Client: The target is the phosphocarrier protein HPr: MKNIIVHVPFEEGLHARPASEITKLCQKFVSDITFIKDTTQIDPKSILGILTLGAGKGDEIRVEVSGEDEEEAVKAIEEFFKEA

My starting design is an antibody Fv: VH: EVQLLESGGGLVQPGGSLRLSCAASGFTDEYDWDSWVRQAPGKGLEWVSSIIDPLGKIYYADSVKGRFTISRDNSKNTLYLQMNSLRAEDTAVYYCARLQESEDQNGQFFYVWGQGTTVTVSS VL: QAVLTQPASLSASPGASASLTCTLRSGSSISLFSIYWYQQKPGSPPQYLLRYHSDKFKQQGSGVPSRFSGSKDASANAGILLISGLQSEDEADYYCMIQQGIGEVFGGGTKLTVL

How does it sit?

Consultant: The structures and binding outcomes here are all computed, not measured. Numbering runs sequentially along each chain.

Heavy-chain Trp33, Leu99 and Phe109 and light-chain Tyr36 and Gln99 gather around a helical patch formed by target Ile47, Leu48 and Leu51. Light-chain Ser31, Leu32, Phe33 and His53 line target residues Gln41 to Asp43. Heavy-chain Leu55 rests on target Ala16 and Arg17, and heavy-chain Lys57 lies near target Lys24. This design is our first template.

Client: Say we engineer H53L into the light chain. Gain, loss, or no real change in binding?

Consultant: A large predicted loss. His53 hydrogen-bonds to the backbone of target Gln41 and leans on target Thr52. Leucine's side chain cannot make that bond, which may be why the variant has no reliable pose.

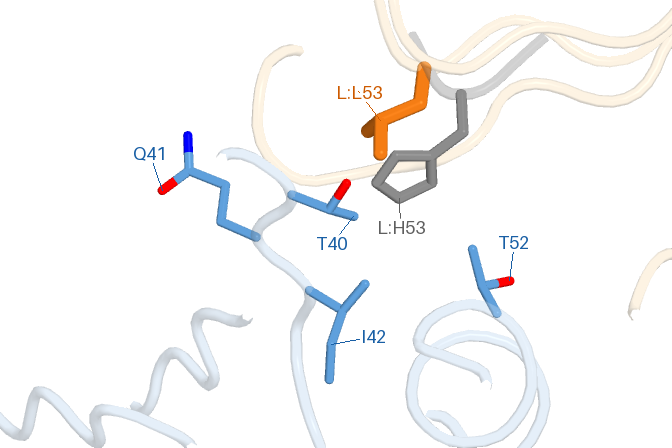
Light-chain H53L overlaid on the template's pose near target Gln41 and Thr52, with the old side chain gray, the new one orange and target residues blue. In every panel, a dashed line is a polar contact in that particular model; the text counts only contacts that most of the models share.

Client: Would light-chain L32E hurt how the binder sticks?

Consultant: Yes, it's predicted to hurt. Leu32 lies against target Gln41, Ile42 and Asp43, and with glutamate the docking becomes uncertain. A negative charge is probably unwelcome beside that aspartate.

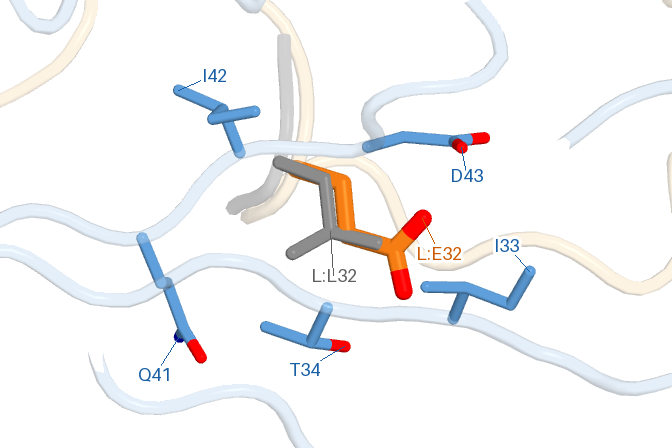
Light-chain L32E overlaid on the template's pose near target Gln41, Ile42 and Asp43.

Client: Would you expect heavy-chain Y59I to destabilise the complex?

Consultant: No, stability likely stays about the same. Neither side chain keeps a steady contact with the target, and the template is unchanged.

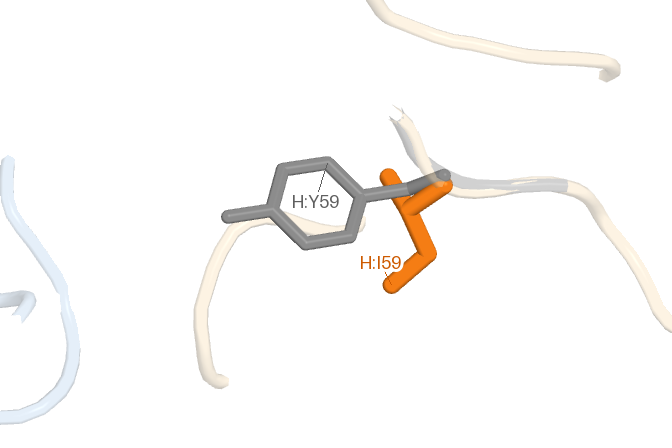
Heavy-chain Y59I, with the template overlaid on the variant's pose and no target residue close enough to draw.

Client: Would heavy-chain F109L with light-chain F33V be a step backward?

Consultant: Yes, predicted binding worsens sharply, and no convincing pose remains. Phe109 covers target Leu51, and Phe33 meets target Asp43. Smaller side chains may leave gaps, but I can't separate the two effects.

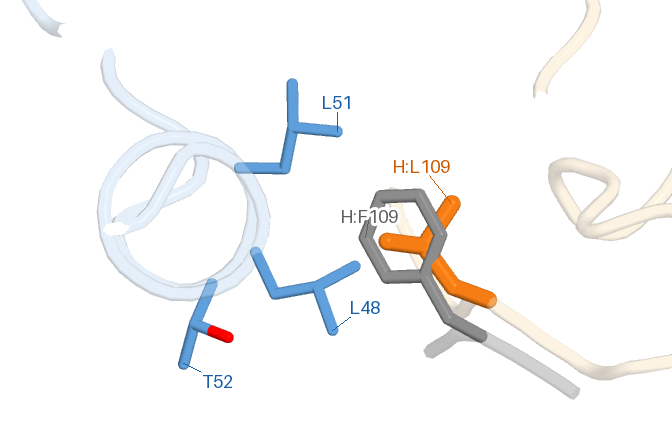
Heavy-chain F109L beside target Leu48, Leu51 and Thr52.

Client: Say we put Q99L into the light chain. Gain, loss, or no real change?

Consultant: A predicted loss. Gln99 hydrogen-bonds to the backbone of target Ile47 and Leu48, and has a backbone bond with target Ser46. Leucine lacks the side-chain amide, which could explain why the variant has no settled position.

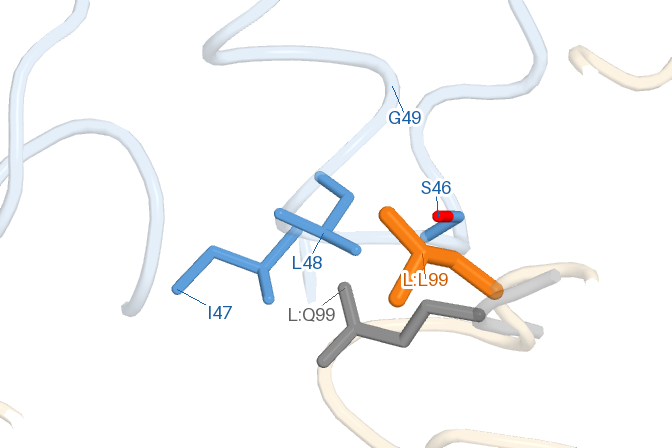
Light-chain Q99L overlaid on the template's pose near target Ser46, Ile47 and Leu48.

Client: Would light-chain Q100I hurt binding?

Consultant: No, it's predicted to help, actually. Both residues only graze target Ser46, so the contacts don't explain the gain. Ile100 joins the template.

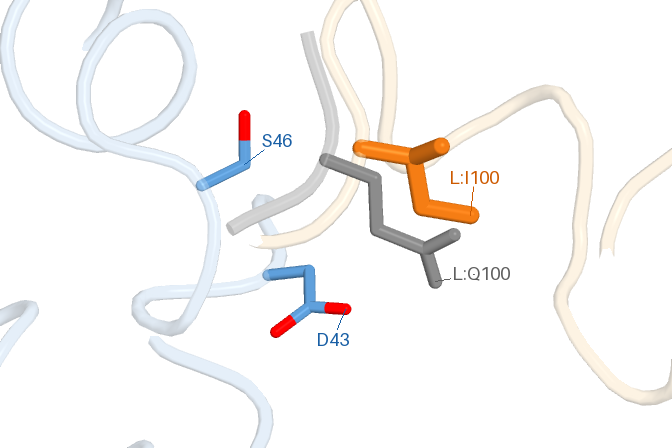
Light-chain Q100I near target Asp43 and Ser46.

Client: Would you expect heavy-chain W33M with light-chain F33K to destabilise the complex?

Consultant: Yes, it is likely much less stable. The tryptophan covers target Ile47 and Leu48, and the phenylalanine touches target Asp43. The variant cannot be placed with confidence, perhaps because flexible chains replace two broad rings.

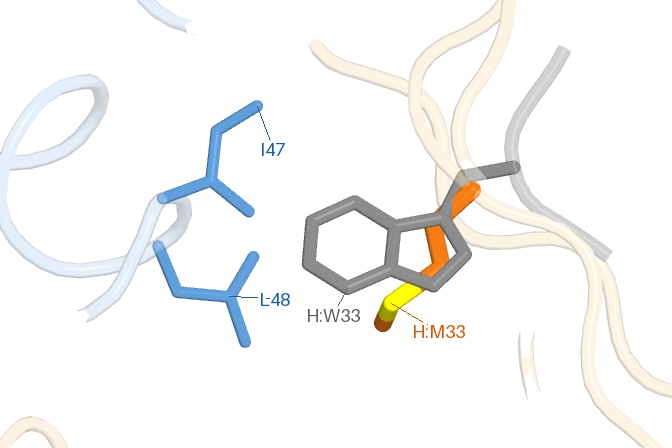
Heavy-chain W33M beside target Ile47 and Leu48.

Client: Would light-chain L32M be a step backward?

Consultant: Yes, modelled binding worsens. Methionine keeps leucine's neighbours and also reaches target Thr34, while heavy-chain Leu55 loses touch with target Arg17. Being hydrophobic seems insufficient here; leucine's branched shape may matter.

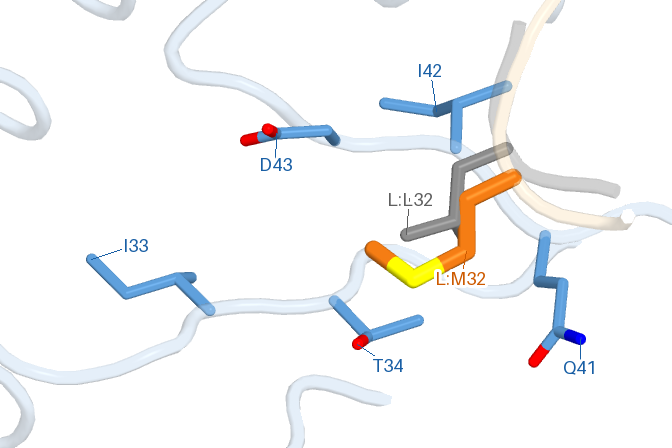
Light-chain L32M among target Thr34, Gln41, Ile42 and Asp43.

Client: Say we combine heavy-chain L99G and light-chain L32Y. Gain, loss, or neither?

Consultant: A large predicted loss, with no dependable pose. Glycine removes a side chain resting on target Leu48, and tyrosine adds bulk beside target Gln41 to Asp43. Either could be responsible.

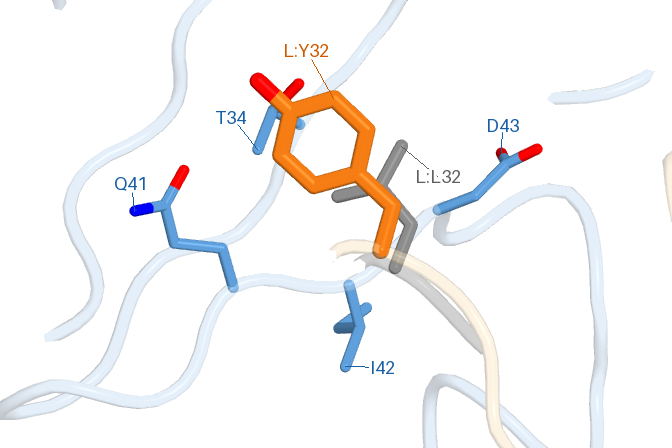
Light-chain L32Y near target Thr34, Gln41, Ile42 and Asp43.

Client: With light-chain Ile100 in place, would light-chain Q99L hurt?

Consultant: Yes, it's predicted to hurt badly. The amide that bonds to the backbone of target Ile47 and Leu48 is gone, and the docking is again uncertain. The neighbouring isoleucine apparently cannot compensate.

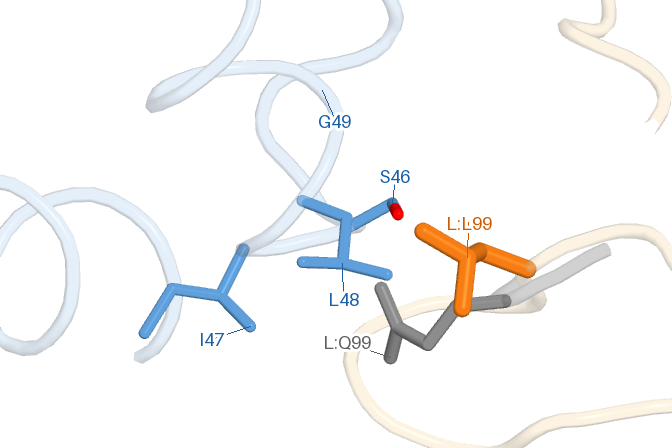
Light-chain Q99L overlaid on the template's pose near target Ser46 to Gly49.

Client: Would you expect heavy-chain L55Y and K57E together to destabilise the complex?

Consultant: No, the complex is likely stabilised. Tyr55 lies against target Ala16 and Arg17, where the template's leucine meets only Arg17. Glu57 forms a salt bridge with target Lys24, where lysine puts two positive charges close together. Both plausibly contribute, and both enter the template.

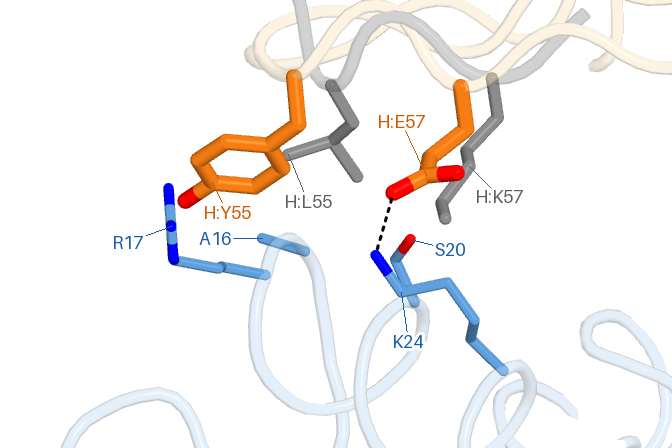
Heavy-chain L55Y and K57E beside target Ala16, Arg17, Ser20 and Lys24.

Client: Would light-chain L32R be a step backward?

Consultant: Yes, predicted binding worsens greatly. Arginine gains a salt bridge to target Asp43 and a hydrogen bond to the backbone of target Ile33. However, packing on target Ile42 disappears, as does the backbone bond between light-chain Gln99 and target Ser46. The new polar contacts seem not to repay the lost fit.

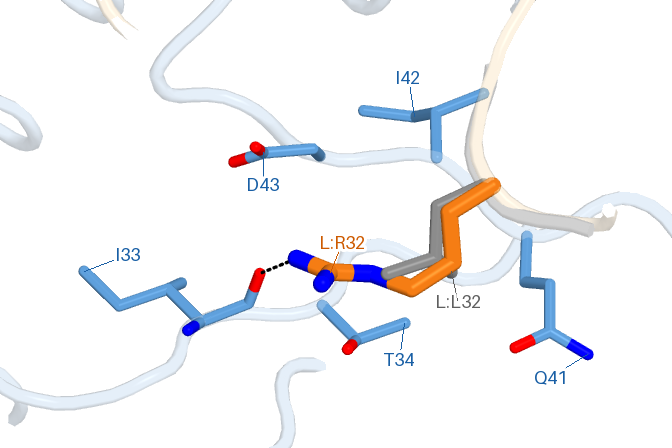
Light-chain L32R among target Ile33, Gln41, Ile42 and Asp43.

Client: Say we engineer in heavy-chain Y55G and light-chain L32Y. Gain, loss, or no real change?

Consultant: A large computed loss. Gly55 gives up target Ala16 and Arg17. Tyr32 picks up target Thr34 but leaves Asp43, while light-chain Phe57 gains target Thr52. The cost could come from either replacement.

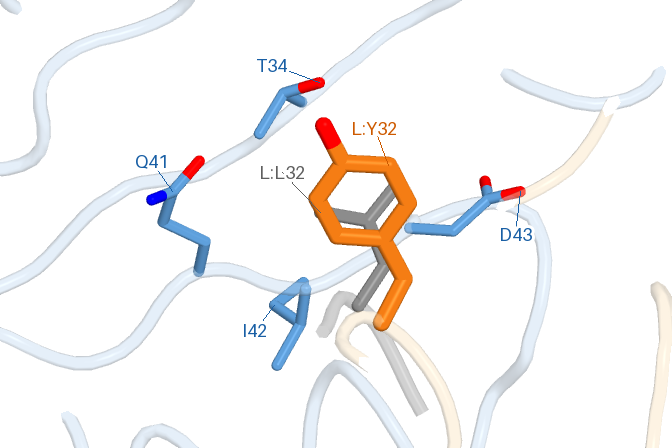
Light-chain L32Y beside target Thr34, Gln41, Ile42 and Asp43.

Client: Would light-chain I100V hurt how it sticks?

Consultant: Yes, it's expected to hurt. The shorter valine loses isoleucine's faint touch on target Ser46, although light-chain Lys56 gains a salt bridge with target Asp38. Those changes offer no clear explanation.

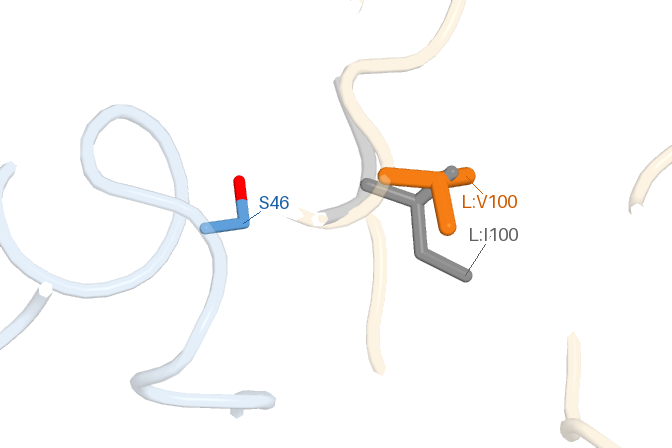
Light-chain I100V near target Ser46.

Client: Would you expect light-chain L32R with Y36F to destabilise the complex?

Consultant: Yes, it is likely destabilised. Arg32 again trades target Ile42 for polar bonds to Ile33 and Asp43, while Phe36 keeps tyrosine's contact with target Leu48. Light-chain His53 and Phe57 gain contacts with target Ile42 and Thr52, respectively. The loss is milder than with L32R alone, so Y36F may soften it.

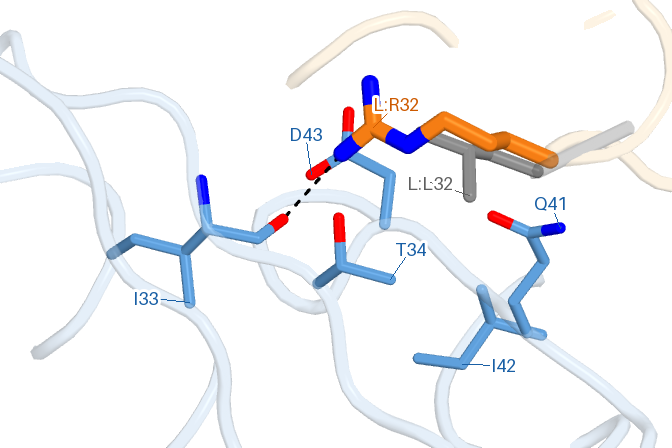
Light-chain L32R beside target Ile33, Gln41, Ile42 and Asp43.

Client: Would heavy-chain E57Q with light-chain H53D be a step backward?

Consultant: Yes, modelled binding is far worse, and the binder sits differently. Gln57 bonds to the backbone of target Thr52 in place of the salt bridge to Lys24. Asp53 pairs with target Arg17, abandoning histidine's partners Gln41 and Thr52. The original residues may help set the orientation.

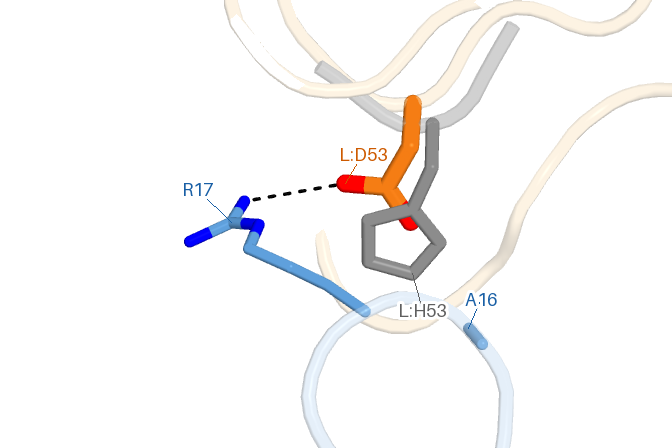
Light-chain H53D near target Ala16 and Arg17, with the template overlaid on the variant's pose.

Client: Say we make heavy-chain L99I. Gain, loss, or no real change?

Consultant: A predicted gain, and Ile99 joins the template. Both isomers press against target Leu48. Branching nearer the backbone may fit better, though the contacts don't show why.

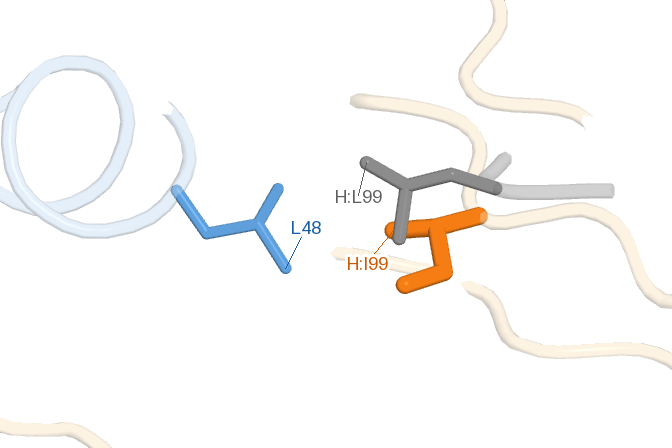
Heavy-chain L99I beside target Leu48.

Client: Would heavy-chain Y55K with light-chain L32H hurt?

Consultant: Yes, it's predicted to hurt a great deal. Lys55 exchanges packing on target Ala16 and Arg17 for a salt bridge to Glu21. His32 hydrogen-bonds to target Gln41 and reaches Thr34, but leaves Asp43. Despite some gains elsewhere, heavy-chain Ile52 loses target Ile47, and light-chain Gly101 loses its backbone bond to target Ser46. Again, new polar bonds seem a poor trade for the existing fit.

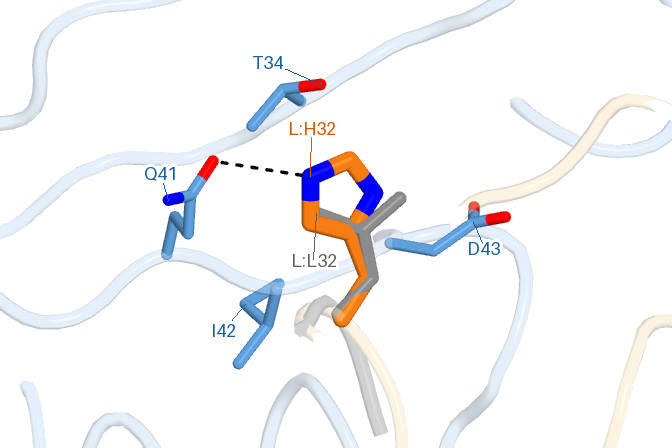
Light-chain L32H among target Thr34, Gln41, Ile42 and Asp43.

Client: Which design comes out best overall?

Consultant: The one carrying light-chain Q100I and heavy-chain L55Y, K57E and L99I. It is predicted to bind far better than the start, with a confidently modelled interface.

Its sequence is: VH: EVQLLESGGGLVQPGGSLRLSCAASGFTDEYDWDSWVRQAPGKGLEWVSSIIDPYGEIYYADSVKGRFTISRDNSKNTLYLQMNSLRAEDTAVYYCARIQESEDQNGQFFYVWGQGTTVTVSS VL: QAVLTQPASLSASPGASASLTCTLRSGSSISLFSIYWYQQKPGSPPQYLLRYHSDKFKQQGSGVPSRFSGSKDASANAGILLISGLQSEDEADYYCMIQIGIGEVFGGGTKLTVL

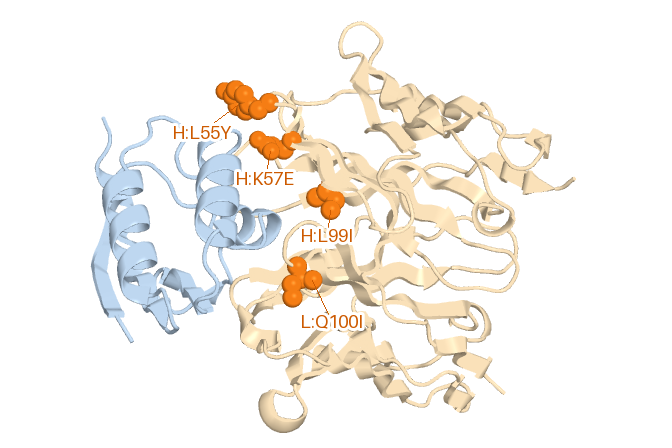
The whole final complex, with the target pale blue, the binder pale orange and side chains that differ from the start as orange spheres.

Client: So what does this target want from a binder?

Consultant: The predictions favor hydrophobic cover over target Ile47, Leu48 and Leu51, supplied by heavy-chain Trp33, Ile52, Ile99 and Phe109 and light-chain Tyr36. Alongside it, they favor polar side chains that bond to the target's backbone: light-chain Gln99 at Ile47 and Leu48, and light-chain His53 at Gln41.

Along target Gln41 to Asp43, leucine at light-chain position 32 beats glutamate, methionine and arginine. At light-chain position 100, isoleucine beats glutamine and valine, for unclear reasons. Heavy-chain Tyr55 and Glu57 are favored as a pair, placing a ring over target Ala16 and Arg17 and a negative charge opposite target Lys24.

The predictions argue against putting leucine in place of either backbone-bonding residue, or buying a salt bridge at the cost of existing packing. Removing interface rings or cutting side chains back to glycine also looks risky, though that evidence comes only from paired replacements.